Engineer: How does a nanobody grip a site where acidic side chains, which prefer to stay in water, sit among small nonpolar patches? The target is a CHY-type domain-containing protein from leotiomyceta, possibly just one domain of it.

The target sequence is MTSSPPVVHGVDVTPSTQCAHWHSSLDIIAIKHACCRKFYACIGCHDACEDHRSAVWLKTQRDERAVLCGRCRHVLRVDEYLACGSRCVRCNAAFNPGCKNHWSMYFEMEREPTQSLPPDCSTPGREGGC

The starting nanobody is QLQLVETGGGLVKPGGSLRLSCVVSIFYIGWLIMAWVRQAPGKELEWVSTILAVDGRTYYEDSVRGRFTISTDNAKNTLYLQMSSLKPEDTAVYYCAKERSFEDRDPENFHPWGQGTQVTVSS

Here is the predicted structure of the unmutated complex.
């Protein structure tokens, strides 16, 4: 049997797609970026390795297979991932639920009501991911 | 879009010290792999040092190990190179750069980079 799983780019990427920026046992997704169509372990990995700004998947593109499960290697569609409750639809592995805080960096989202943004975010928090 | 500005170069005698600084126009330098590279007159670009800003791991070219120290101040988005025990062969233009692929020393891997700052070590 031969297979050619997607290459996951980034800094210190593990077989389960953790990276130097996010390396908890739940940090097991990689996302294909709309701008370059490459899988990165996180937005920080993309920004470290690329010279262009990351682009989001549009609402009209939610059928794109863009979220790789690091446990079973299934690639979820954007719409499947947004609806999955932070679990792989194929193998039920738990994903880091904090990744939701960064969805707008990867996917076009509904505009939130105007509120104060978080204070100047500079470092990844303990709760995070991708 | 990313802009890097090096300062701190100058003329120094052998055995002297300098600290180079690089201000990086980014939201958070902690995502990045940062490097110092240098180019002496008539020579190819030479990698000097790398830091992974997220956790502080550092790497050095053999000829500078023990004499140069790379560091970041993530709160100020600033990269530093502390140089001591300087030698005439350290004379070069020093550039700070983003290292795009970790452990790749191909010159194309260091992009973008700043305007550079001249270091001259002379008796």
């Amino acid at each position: 049997m031969t297979s050619s799983p997607p290459v996951v780019h980034g800094v210190d990427v593990t077989p389960s797609t953790q990276c130097a920026h996010w390396h908890s046992s739940l940090d097991i997704i990689a996302i294909k970026h709309a701008c370059c169509r490459k899988f990165y372990a996180c937005i920080g990995c993309h920004d470290a390795c690329e010279d262009h700004r990351s682009a989001v998947w549009l609402k009209t593109q939610r059928d794109e297979r863009a979220v790789l499960c690091g446990r079973c290697r299934h690639v979820l569609r954007v719409d499947e991932y947004l609806a999955c409750g932070s679990r792989c639809v194929r193998c039920n592995a738990a994903f880091n639920p904090g990744c939701k805080n960064h969805w707008s960096m990867y996917f076009e989202m509904e505009r939130e009501p105007t509120q104060s943004l978080p204070p100047d975010c500079s470092t990844p928090g303990r709760e995070g991911g991708c | 879009q990313l802009q890097l500005v090096e300062t701190g170069g100058g003329l120094v005698k052998p055995g002297g010290s300098l600290r180079l600084s690089c201000v990086v126009s980014i939201f958070y330098i902690g995502w990045l792999i940062m490097a110092w590279v240098r180019q002496a007159p008539g020579k190819e670009l030479e990698w000097v040092s790398t830091i992974l800003a997220v956790d502080g791991r550092t790497y050095y070219e053999d000829s500078v190990r023990g004499r140069f120290t790379i560091s970041t101040d993530n709160a100020k988005n600033t990269l530093y190179l502390q140089m001591s025990s300087l030698k005439p062969e350290d004379t070069a233009v020093y550039y700070c750069a983003k290292e795009r692929s970790f452990e790749d020393r191909d010159p194309e891997n260091f992009h973008p980079w700043g305007q550079g700052t001249q270091v001259t070590v002379s008796s």

Analyst: It has to compensate the charges it covers while fitting the surface between them. Every structure and outcome here is a computational prediction, assessed where the two proteins meet, and none is measured. Each variant is compared with the template, meaning the best design so far. Numbering runs sequentially along each chain and follows no antibody scheme.

Engineer: What does K to R at position 98, in the binder's CDR3, do?

Analyst: Computed binding goes down sharply. K98 forms a salt bridge with target D51 and hydrogen bonds to the backbone of target D47 and E50. With arginine, no reliable bound arrangement emerges. The charge is conserved, so the larger, flat guanidinium group probably fits poorly where lysine's compact tip sits. K98 stays.

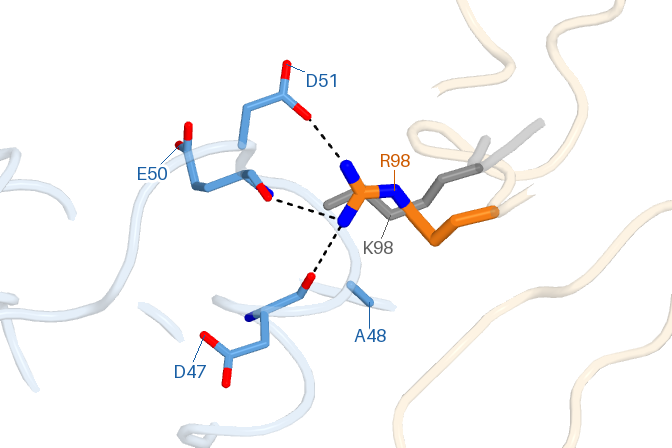
K to R at position 98 near target D47, A48, E50 and D51, with the old side chain gray, the new one orange and target residues blue. Here and below, any dashes link polar atoms that lie close in one sampled model; the text counts only contacts that most of the models share.

Engineer: And F to Y at position 27, in CDR1?

Analyst: This variant outperforms the template in silico and replaces it. Phenylalanine has no lasting contact with the target, whereas tyrosine hydrogen bonds to D47 on a target helix. The added hydroxyl likely explains the gain, giving the same ring a donor suited to an acidic neighbor.

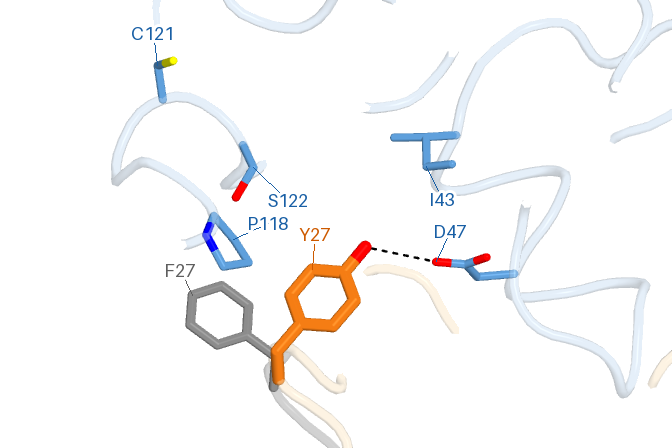
F to Y at position 27, with target I43, D47, P118, C121 and S122.

Engineer: What about R to K at position 57, in CDR2?

Analyst: Computed binding goes down, so R57 is kept. Arginine makes a salt bridge with D12 in a target loop, while lysine finds no steady partner. Positive charge alone seems insufficient, perhaps because lysine has a shorter reach.

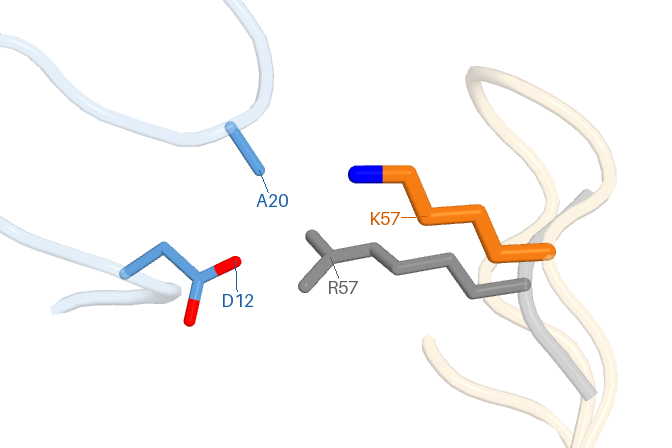
R to K at position 57, with target D12 and A20.

Engineer: How does R to I at position 100, in CDR3, fare?

Analyst: It underperforms in silico. R100 lies against target D51 and pairs with its charge, whereas isoleucine rests on target C49. That nonpolar contact apparently cannot repay the lost salt bridge, and the template keeps arginine.

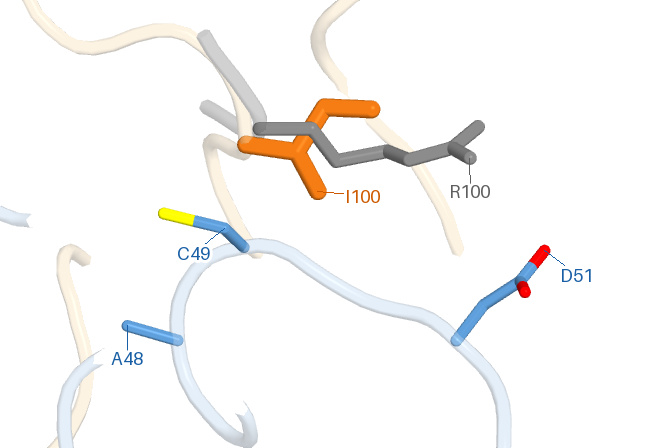
R to I at position 100, with target A48, C49 and D51.

Engineer: What happens with W to N at position 31, in CDR1?

Analyst: Computed binding drops, and W31 stays. Asparagine keeps the backbone hydrogen bond to target H21 and still sits against H21 and G44, but loses tryptophan's contact with target I43. Binder Y27 also trades its hydrogen bond to D47 for packing against target D47 and R53. The large indole may both cover the helix and help position the rest of CDR1.

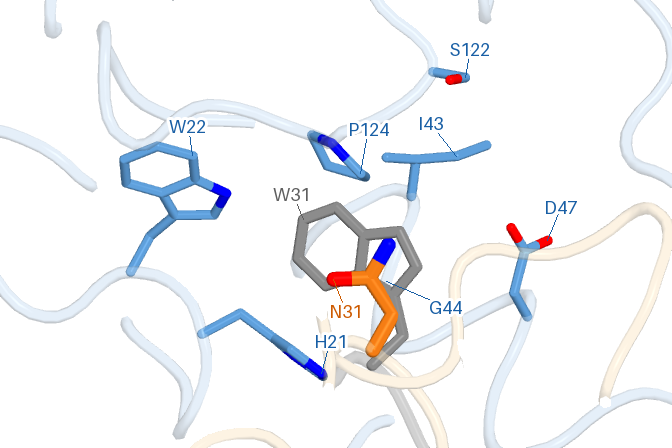
W to N at position 31, with target residues including H21, I43, G44 and D47.

Engineer: And next door, L to V at position 32?

Analyst: The variant underperforms in silico and is set aside. Both side chains touch target D47 and A48, but binder Y27 loses its hydrogen bond, and binder D55 comes near the like charge of target D12. New contacts from binder W31 to target P119 and binder R100 to target C49 seem not to compensate. The shorter side chain may shift how the nanobody sits.

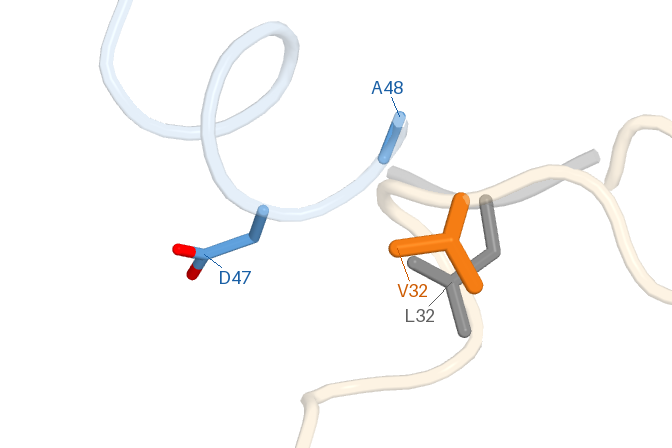
L to V at position 32, with target D47 and A48.

Engineer: What does R to N at position 57 give?

Analyst: A steep fall in computed binding, so the template is unchanged. Arginine's bridge to target D12 gives way to a complex that cannot be modelled with confidence. Asparagine is short and neutral, a poor substitute for that pairing, though the contacts do not explain the size of the fall.

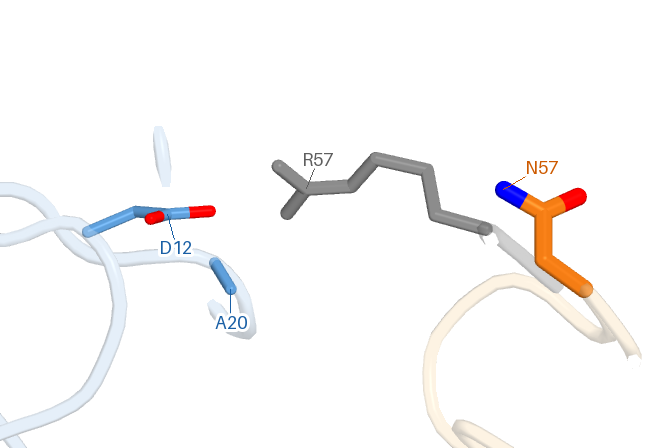
R to N at position 57, with target D12 and A20.

Engineer: How about K to V at position 98?

Analyst: Computed binding goes down. Valine only grazes target A48, giving up lysine's salt bridge and backbone hydrogen bonds. Binder R100 picks up hydrogen bonds to the backbone of target D47, A48 and E50, which suggests that this helix end attracts a positive group. Any such compensation is incomplete, and K98 remains.

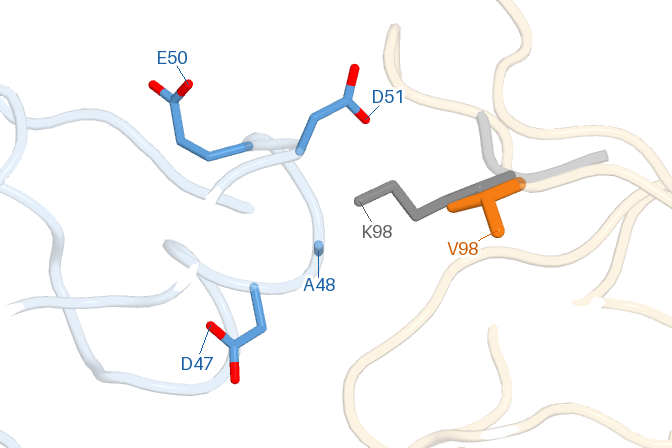
K to V at position 98, with target D47, A48, E50 and D51.

Engineer: What about E to M at position 99, in CDR3?

Analyst: Computed binding goes up, and M99 joins Y27 in the template. Either residue merely brushes target A48, but neighboring binder K98 gains a hydrogen bond to the A48 backbone. The benefit may be indirect: removing a negative charge near an acidic surface could ease repulsion and let the lysine settle.

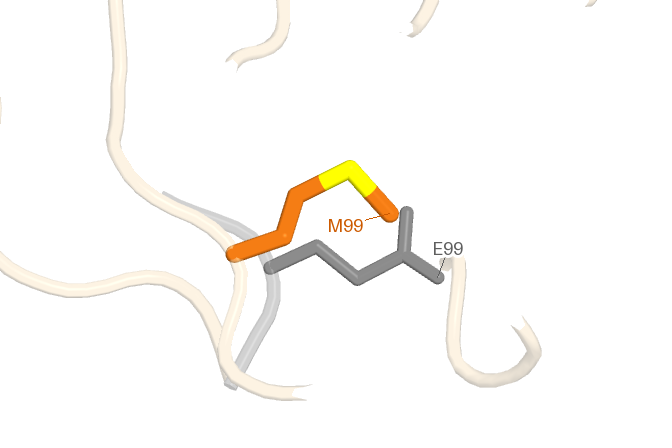
E to M at position 99, with no target residue close enough to be drawn.

Engineer: And V to I at position 54, in CDR2?

Analyst: Computed binding holds about level. Both residues lean on target H21, so the extra carbon appears to add nothing useful. The template retains valine.

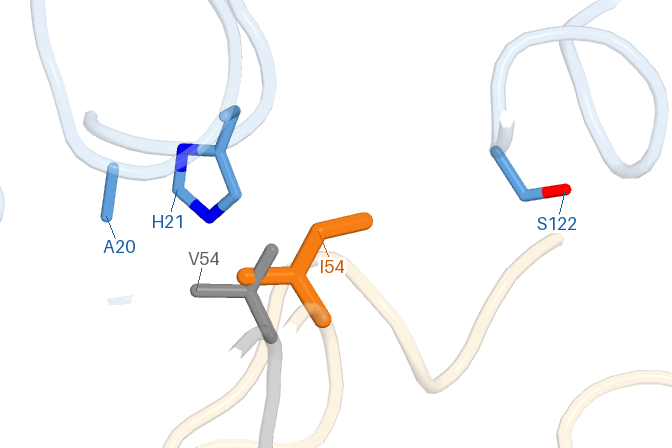
V to I at position 54, with target A20, H21 and S122.

Engineer: What follows from H to G at position 111, in CDR3?

Analyst: The variant roughly matches the template in silico and is not carried forward. Histidine rests against target D51, while glycine hardly reaches it. That contact seems dispensable, perhaps because binder K98 and R100 already engage the same aspartate.

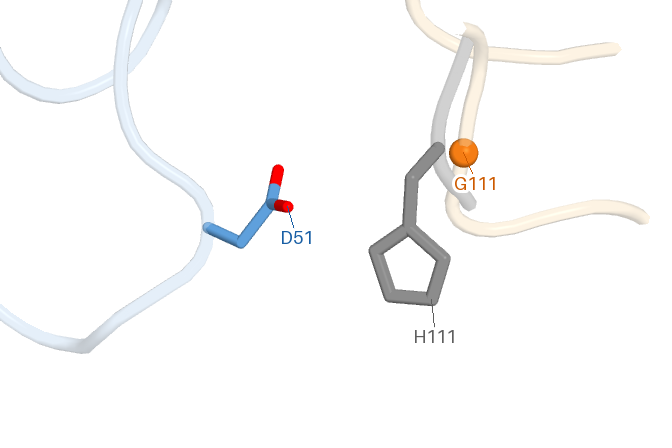
H to G at position 111, with target D51.

Engineer: How does R to L at position 57 compare?

Analyst: It underperforms in silico, leaving arginine in place. The salt bridge to target D12 disappears, and leucine makes no persistent contact instead. A hydrocarbon side chain has little to offer a carboxylate.

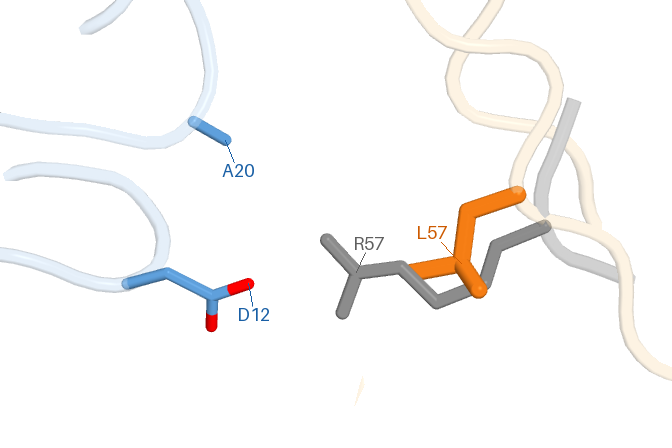
R to L at position 57, with target D12 and A20.

Engineer: What about L to P at position 52, in CDR2?

Analyst: Computed binding falls a long way, and L52 is kept. Leucine covers target V11, a natural nonpolar pairing, while the proline variant has no dependable placement on the target. Proline restricts the backbone and lacks an amide hydrogen, so it may distort CDR2 as well as remove that contact.

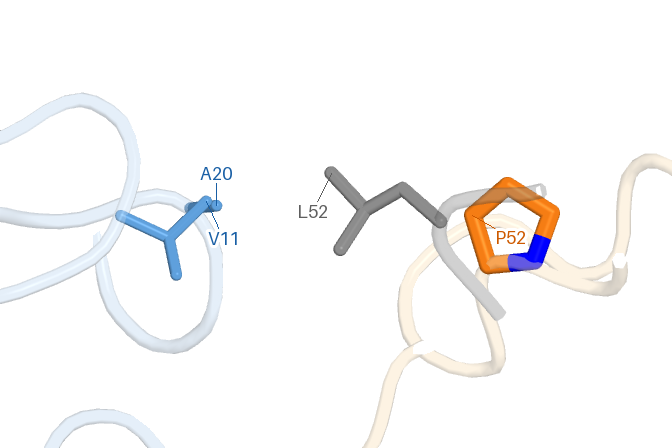
L to P at position 52, with target V11 and A20.

Engineer: And R to H at position 57?

Analyst: This mutation lowers computed binding and is dropped. Histidine neither keeps the bridge to target D12 nor finds another stable contact. It is shorter and mostly uncharged at neutral pH. Taken with lysine, asparagine and leucine, it suggests that this position needs arginine's charge, reach and shape together.

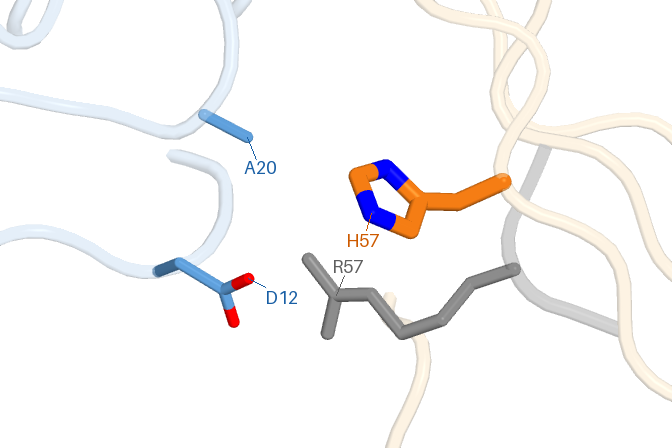
R to H at position 57, with target D12 and A20.

Engineer: What does F to L at position 102, in CDR3, do?

Analyst: The variant outperforms in silico and becomes the template. Phenylalanine has no consistent contact, whereas leucine settles against target V11, which binder I33 and L52 also touch. The smaller, branched side chain probably fits this nonpolar cluster better than a rigid ring.

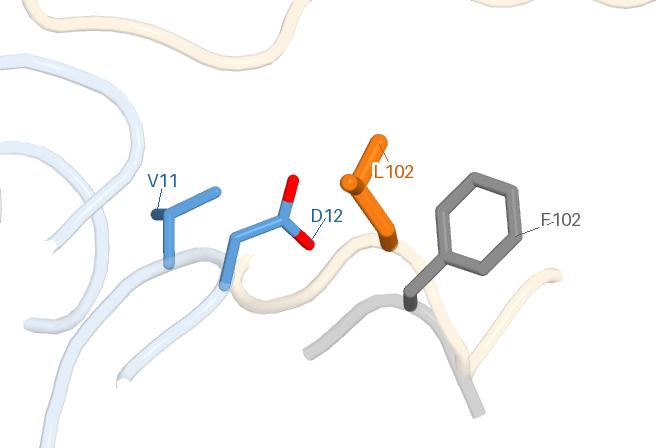
F to L at position 102, with target V11 and D12.

Engineer: Which design ranks highest overall?

Analyst: The one combining F to Y at position 27, E to M at position 99 and F to L at position 102. It far outperforms the starting nanobody in silico, and its interface is predicted with moderate confidence.

Its sequence is QLQLVETGGGLVKPGGSLRLSCVVSIYYIGWLIMAWVRQAPGKELEWVSTILAVDGRTYYEDSVRGRFTISTDNAKNTLYLQMSSLKPEDTAVYYCAKMRSLEDRDPENFHPWGQGTQVTVSS

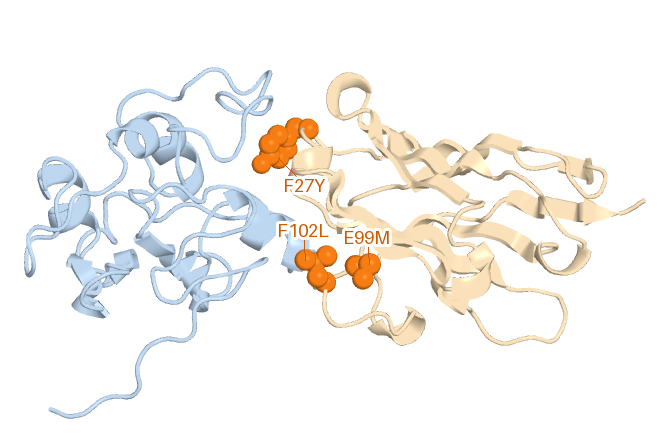
The whole final complex, with the target pale blue, the binder pale orange and side chains that differ from the start as orange spheres.

Engineer: So what does this target want from a binder?

Analyst: The predictions favor specific positive side chains facing its acids: arginine at binder position 57 for target D12, lysine at 98 for D51 and the nearby backbone, and arginine at 100 for D51. In CDR1 they favor tyrosine at 27 to hydrogen bond with target D47, tryptophan at 31 across H21, I43 and G44, and leucine at 32 against the helix. Leucines at binder positions 52 and 102 suit target V11, and neutral methionine is preferred to glutamate at 99. Positions 54 and 111 look more forgiving, though each judgment rests on a single mutation.

The predictions argue against removing those positive charges, shrinking residue 31 or 32, or placing proline at 52. Even exchanging lysine and arginine at 57 or 98 lowers computed binding, so this target appears to want each charge delivered in a particular shape.